Reshaping a minibinder against an ArsR family regulator

The target was an ArsR family transcriptional regulator from Bryobacterales, and the binder a 64-residue, three-helix miniprotein. All structures and binding outcomes here came from computation, not experiment.

Target sequence: MIIGRVTADALAELFRGLSDPNRVRIVALLLDGERCGCEIQACLGLSQSNVSRHLSYLKHAGLVCDQRRGQRVYHRLADSGPELLALFDFLRQALGKAPRGAGGKSAVARRRLRPQVRRRSRARRMP

Starting design: MSEEERRERFRNMIRNFAETAESPEEFARRIQEGLGLSEEEMRRIREGLVNFYRAFKALMREAQ

Co-folded model of the target and the binder:
């Protein structure tokens, strides 16, 4: 066993959690730090109910956790073991993002993730 | 093996297979081989690997 203590059940949960394109996009967005639900909606062009459903799934799968701060809930990537962290490291590297925990604030310039150009959910908000 | 070594090996394995595999099924097969997973163990994992590969490749196309 190359990776030591990981079980087939743990791998099944990890990859099942990431078996949906929108959940992978949400995880990718969170690689740069925590986001509230409205930021996730705006960046990905997803409805509030859609984002809420995927976040619940990701939290149940152990990939995301959240923190209430006043009237907002912020979501961030979980730290539940080396396999999960390795997957996040892979995604950061593939997307050209700065490695988390590298120390340097300006150590590496990375290609920025191309943001969703559509802000349809914001245009649908009532004043 | 330390947790940091496991983390690095796992990351390198996924990167290598995702970059070199030509199909979701090939990616899943390479992960199975790299981790020494039995066919019985893969019954629970294969679909997730296949779908993750597809989702990851779609993400990479968006990010270009």
């Amino acid at each position: 066993m190359i990776i030591g203590r990981v079980t087939a059940d743990a791998l099944a949960e990890l990859f099942r959690g990431l078996s949906d394109p929108n959940r992978v996009r949400i995880v990718a967005l969170l690689l740069d730090g925590e986001r509230c639900g409205c930021e996730i909606q705006a960046c990905l062009g997803l409805s509030q109910s859609n984002v809420s459903r995927h976040l619940s799934y990701l939290k149940h799968a152990g990939l995301v956790c959240d923190q209430r701060r006043g009237q907002r809930v912020y979501h961030r990537l979980a730290d539940s073991g080396p396999e999960l962290l390795a997957l996040f490291d892979f995604l950061r590297q593939a997307l050209g993002k700065a490695p988390r925990g590298a120390g340097g604030k300006s150590a590496v310039a990375r290609r920025r993730l191309r943001p969703q150009v559509r802000r349809r959910s914001r245009a649908r908000r009532m004043p | 093996m330390s947790e940091e070594e496991r983390r690095e090996r796992f990351r390198n394995m996924i990167r290598n297979f995702a970059e070199t595999a030509e199909s979701p099924e090939e990616f899943a097969r390479r992960i199975q081989e790299g981790l020494g997973l039995s066919e019985e163990e893969m019954r629970r994992i294969r679909e997730g690997l296949v779908n993750f590969y597809r989702a990851f490749k779609a993400l990479m196309r968006e990010a270009q």

The starting design rested mainly on its first and third helices. The first lay along the target's Pro82 to Gln93 stretch, with binder Phe10 and Ile14 packing against it and binder Arg6 and Arg7 forming salt bridges to target Glu83 and Asp89. The third followed the target from Ala8 to Arg25, setting binder Phe52 against target Phe15 and Leu18. From the middle helix, binder Leu35 touched target Ile3. Each variant was built on the running best and compared with it.

1. L35N/F52Y brought a large predicted loss. Binder Leu35 had covered target Ile3, and Phe52 had nestled against the target's Phe15 and Leu18. The variant could not be placed on the target with confidence, so its contacts were unknown. Both mutations put polar groups into greasy surroundings, and burying the tyrosine hydroxyl may have been costly, but neither was tested alone.

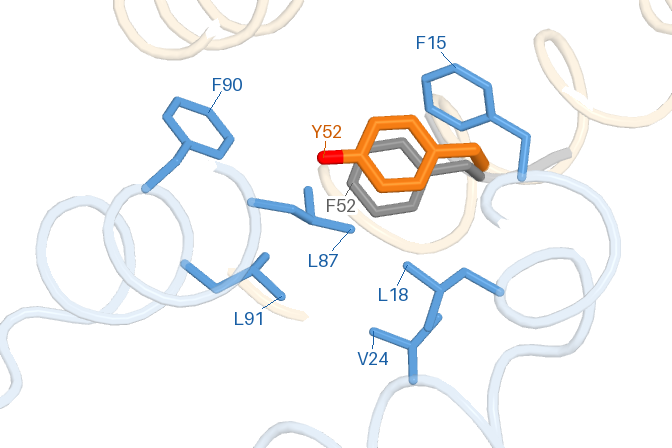
F52Y near target Phe15, Leu18 and Phe90, with the old side chain in gray, the new one in orange and target residues in blue. Throughout, dashed lines are the polar contacts of just the one model drawn; the text counts only contacts that most of the models share.

2. I14L/G48P scored above the starting design. In the binder's first helix, Leu14 kept isoleucine's contact with target Phe90 and also reached Leu87. In the third, Gly48 had only grazed the target, whereas Pro48 packed against its Phe15 and Arg16. Proline often disrupts helices, but here its ring supplied nonpolar surface that glycine lacked. Either mutation could have driven the gain, and both were carried forward.

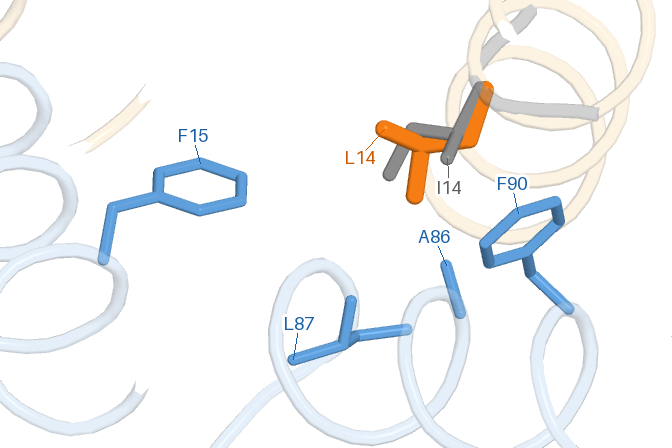
I14L beside target Phe15, Leu87 and Phe90.

3. With I45L/A55T, the modelled interface improved. Binder Leu45 stayed on target Leu11 and Ala12 but left Ala8. Binder Ala55 had touched target Pro21 and Val24, while Thr55 lay along Ser19, Asp20 and Pro21 and hydrogen-bonded to the Ser19 backbone.

Binder Phe52 also gained a backbone hydrogen bond to target Ser19, and binder Leu14 reached target Phe15, although binder Asn51 and Leu59 gave up some packing. The new polar anchoring plausibly helped, but the two mutations could not be separated. Both joined the running best.

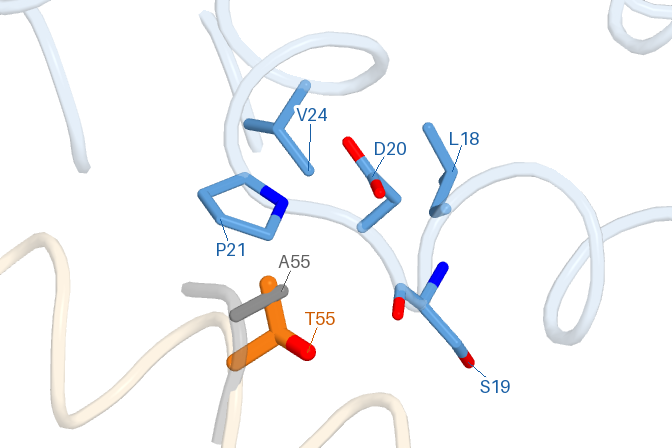
A55T beside target Ser19, Asp20 and Pro21.

4. L14T/T55V was predicted to destabilize the complex greatly. Binder Thr14, shorter and more polar than leucine, kept target Phe90 but lost Phe15 and Leu87. Binder Val55 packed on the same target residues as threonine, which it resembles in shape, but had no hydroxyl to offer the Ser19 backbone. Lost packing and a lost hydrogen bond could each have contributed.

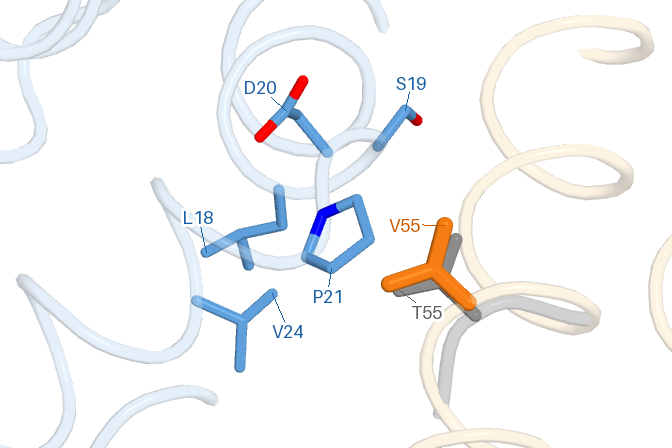
T55V beside target Ser19, Asp20 and Pro21.

5. L14N/Q64M scored far below the running best. Binder Asn14 made no lasting contact in place of leucine's hold on target Phe15, Leu87 and Phe90, and the binder's last residue stayed clear of the target as either glutamine or methionine. The pose shifted: binder Arg6, Arg7 and Arg11 lost packing around target Pro82 and Ala86, while binder Phe56 found target Leu95. As with threonine, a polar side chain at position 14 seemed a poor match for this hydrophobic patch.

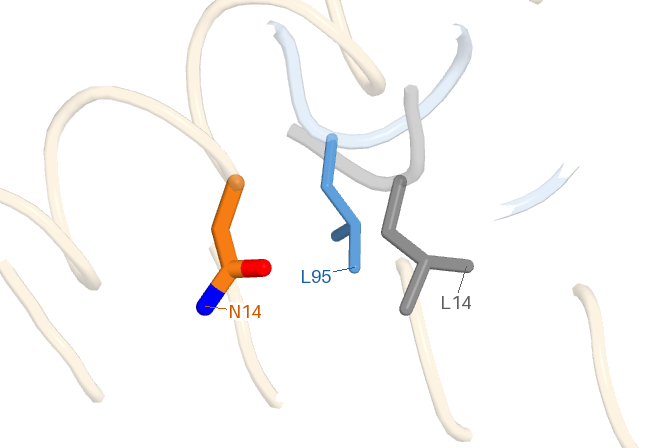
L14N, with the old binder laid onto the new pose and target Leu95 drawn.

6. E3R/L35V left the score essentially unchanged. Binder position 3 packed on target Pro82 with either charge. Binder Leu35, which in the running best rested on target Ile2, became a valine that only brushed Met1 and Ile2. Neither the charge reversal nor the looser hold on the target's N-terminus appeared to matter much.

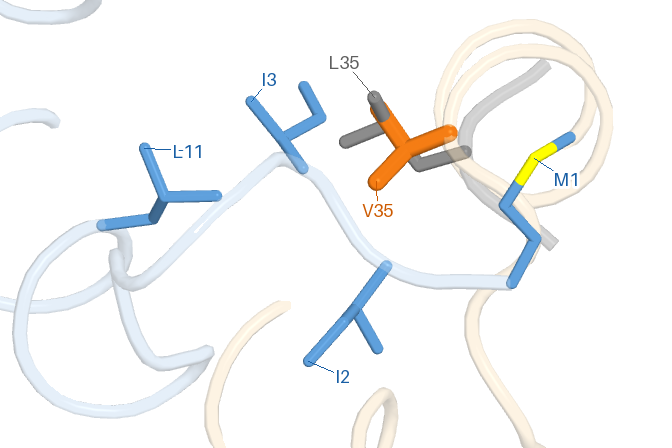
L35V near target Met1, Ile2 and Ile3.

7. L35M/R44E produced no clear predicted gain or loss. Binder Met35 packed on target Leu11 instead of Ile2. At binder position 44, arginine's salt bridge to target Asp9 gave way to a glutamate salt bridge and a backbone hydrogen bond with target Arg16. With both an acid and a base within reach, this position could apparently find a partner for either charge.

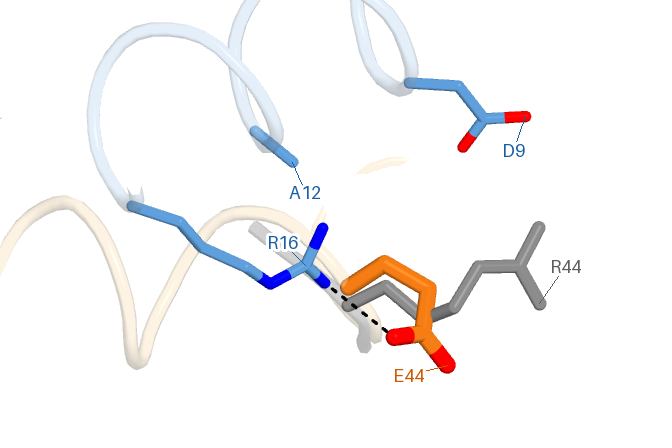
R44E with target Asp9 and Arg16.

8. R9Q/F10Y scored level with the running best. Binder position 9 did not engage the target before or after. Binder Tyr10 kept target Glu83 but lost phenylalanine's packing on Leu11 and Ala86. The salt bridge from binder Arg6 to target Glu83 also went, as did the contact between binder Leu14 and target Phe15. The contacts did not explain why these losses cost so little.

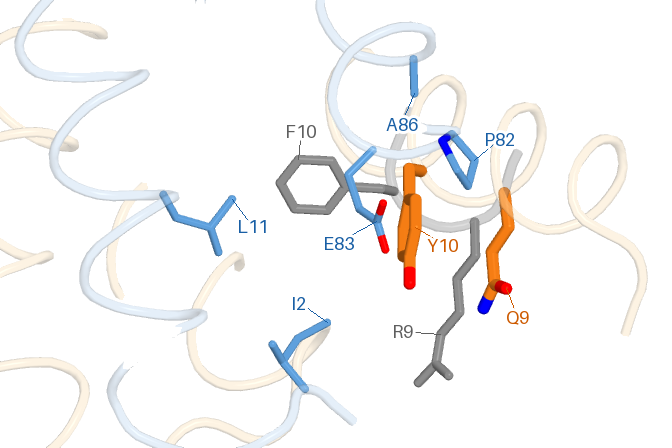
F10Y and R9Q, with target Leu11, Glu83 and Ala86.

9. The modelled interface deteriorated sharply with R7H/E62K. Binder Arg7 had stretched across target Pro82, Leu85 and Ala86 to pair with Asp89. His7 hydrogen-bonded to the Pro82 backbone but reached neither Leu85 nor Asp89. At the binder's other end, Glu62 had paired with target Arg25, and the like-charged Lys62 made no stable contact. Binder Arg6 and Leu14 lost some packing too. Breaking salt bridges at both ends was a likely cause, though the share of each was unknown.

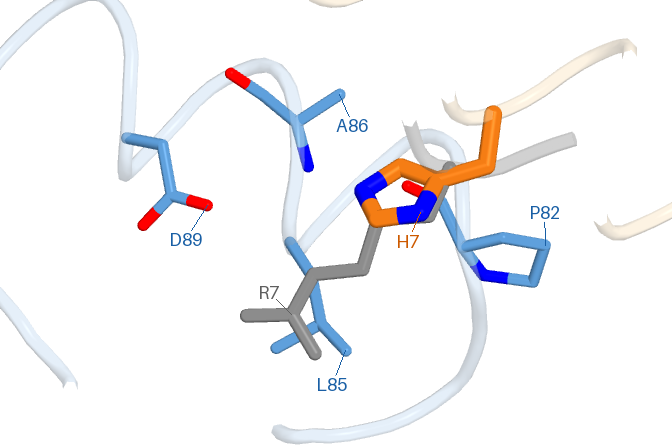
R7H with target Pro82, Leu85, Ala86 and Asp89.

10. E3P/E19R made little difference to predicted binding. Binder Pro3 still packed on target Pro82, and the start of a helix generally accommodates proline well. Binder position 19 stayed off the interface. Elsewhere, binder Phe10 and Leu37 picked up target Phe15 and Ile3, respectively, while binder Arg15 and Glu41 slipped off target Phe90 and Ala8, perhaps an even trade.

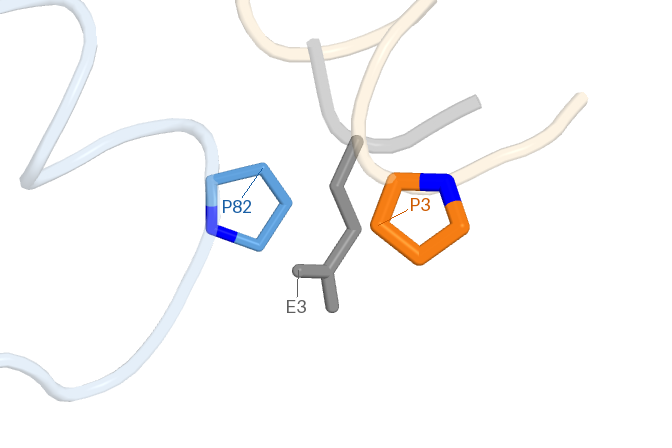
E3P beside target Pro82.

11. For E3I/R44H, the modelled interface neither improved nor deteriorated appreciably. Binder Ile3 was another side chain able to rest on target Pro82. Binder His44 exchanged the salt bridge with target Asp9 for a backbone hydrogen bond with Arg16, and binder Glu41 left target Ala8. The Asp9 pairing again looked dispensable.

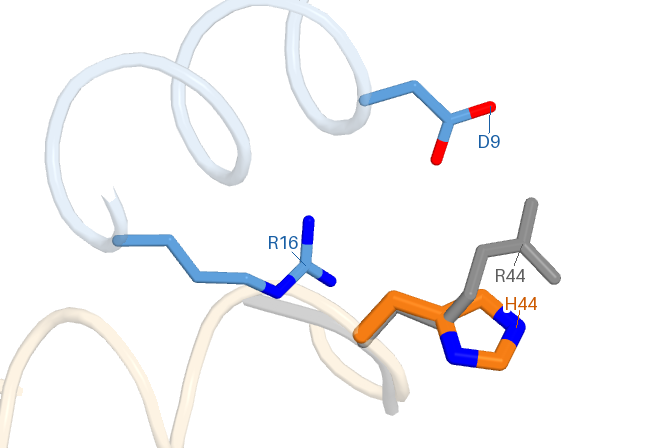
R44H with target Asp9 and Arg16.

12. L35R/E41Q scored about the same as the running best. Binder Arg35 gave up leucine's packing on target Ile2 and formed a salt bridge with Glu83, while binder Gln41 touched target Ala8 just as glutamate had. Position 35 had now accepted a charged residue as well as different hydrophobic ones. That hinted that F52Y was the greater problem in the first variant, although asparagine at 35 had been tried on a different background.

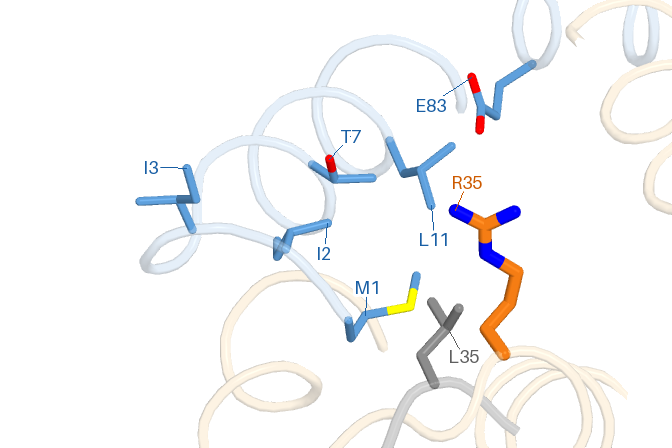
L35R with target Ile2, Leu11 and Glu83.

13. F10W/Q64G gave a predicted loss. Binder Trp10 held on to target Leu11 and Glu83 but not Ala86, and binder Leu14 came away from target Phe15. Position 64 of the binder remained out of contact. The larger ring may have fitted poorly, but Tyr10 had shed these same contacts without a clear penalty, so they did not account for the result, and an effect of the glycine could not be excluded.

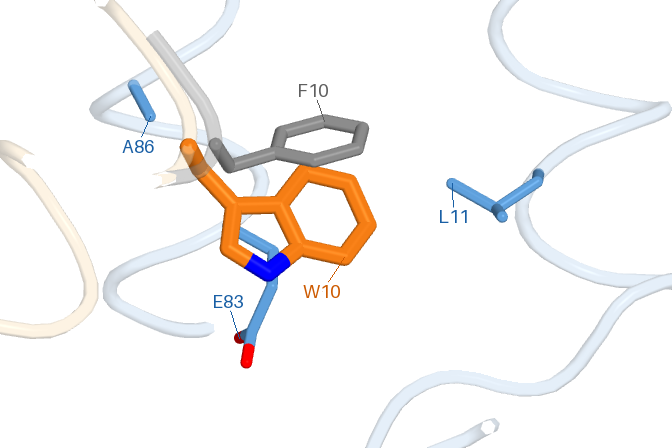
F10W with target Leu11, Glu83 and Ala86.

14. R11K/L59I was predicted to leave the stability of the complex about where it was. Binder Lys11 preserved the packing on target Ala86, Asp89 and Phe90, but not the salt bridge that Arg11 made with Asp89 in the running best. Binder Ile59 covered target Pro21 and Val24 as leucine had. With binder Arg7 still available to Asp89, the bridge from position 11 may have been redundant.

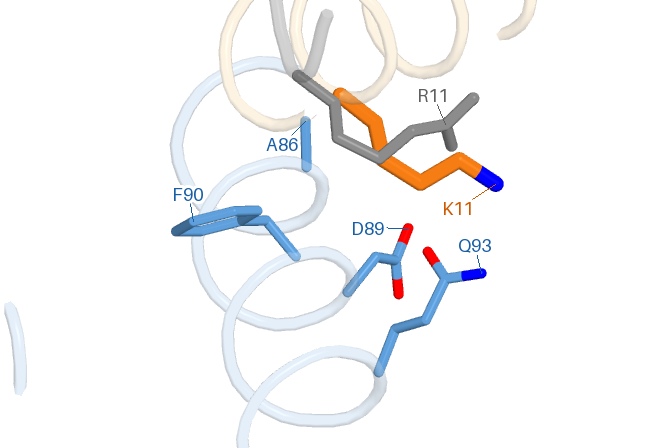
R11K with target Ala86, Asp89 and Phe90.

15. R7M/G36M led to a steep predicted loss. Binder Met7 packed on target Pro82 and Glu83, abandoning Leu85, Ala86 and the salt bridge to Asp89. In a binder loop, Gly36 had skimmed target Met1, whereas Met36 made no persistent contact. Binder Glu3 and Arg6 also lost their grip on the target. Both replacements of Arg7 had now accompanied large losses, suggesting that its reach and charge mattered, though removing a flexible loop glycine could also have hurt.

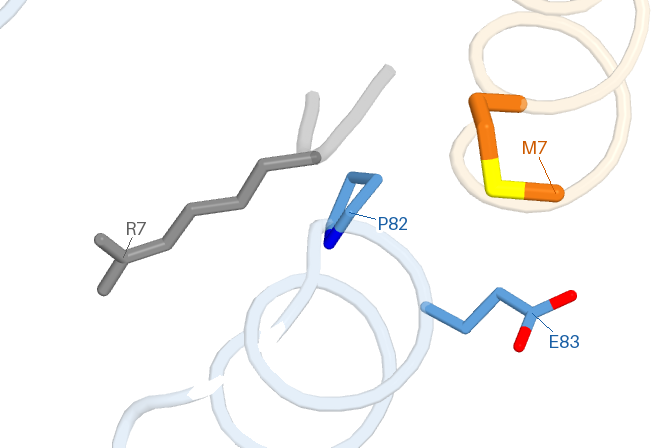
R7M near target Pro82 and Glu83, with the old binder laid onto the new pose.

16. R6F/A18I scored on a par with the running best. Binder Phe6 could not form arginine's salt bridge to target Glu83, but it packed on Ile3, Val6, Pro82 and Glu83. Binder Ile18 touched target Phe90, as alanine had. Binder Met1, Phe10 and Arg11 gained contacts, while Glu41 lost its own. The added hydrophobic packing may simply have offset the missing charge pair.

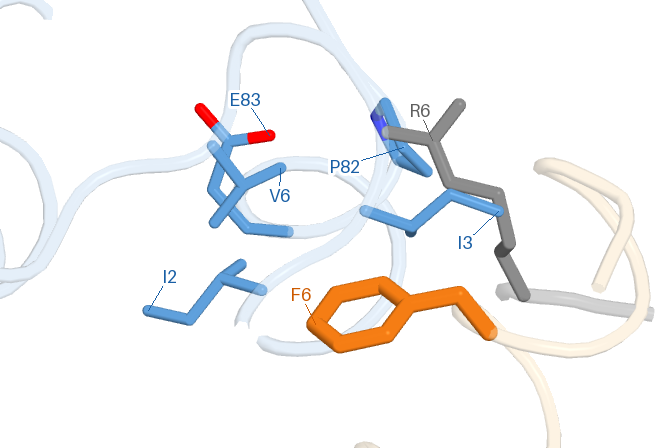
R6F with target Ile3, Val6, Pro82 and Glu83.

The overall best was variant 3, carrying I14L/I45L/G48P/A55T. It scored far above the starting design, and its interface was modelled with confidence.

Final design: MSEEERRERFRNMLRNFAETAESPEEFARRIQEGLGLSEEEMRRLREPLVNFYRTFKALMREAQ

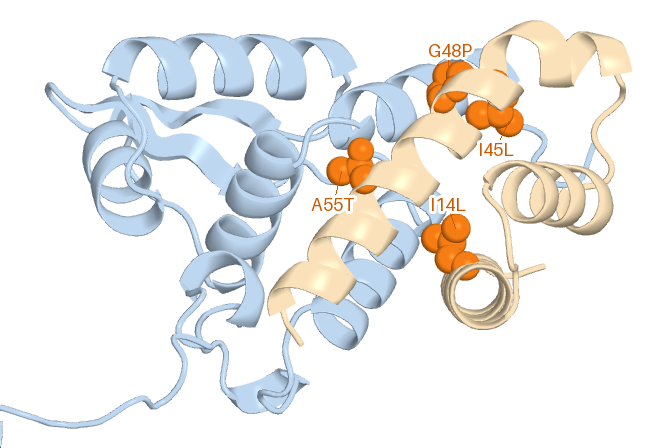
The final complex, with the target in pale blue, the binder in pale orange and the side chains that differ from the start as orange spheres.

For this target, the predictions favored hydrophobic packing around its Phe15, Leu87 and Phe90. That meant leucine at binder position 14 and phenylalanine at 52, supported by Phe10, Leu45, Pro48, Leu49 and Phe56. They also favored specific polar contacts beside that core: binder Thr55 hydrogen-bonding to the target's Ser19 backbone, binder Arg7 reaching target Asp89 and, less certainly, binder Glu62 facing target Arg25. Because mutations came in pairs, each of these assignments remained an inference.

The predictions argued against small polar residues at binder position 14, replacing Arg7, and probably tyrosine at 52, valine at 55, lysine at 62 and tryptophan at 10. Binder positions 3, 35 and 44 accepted varied chemistry, but none of those changes brought a clear predicted gain.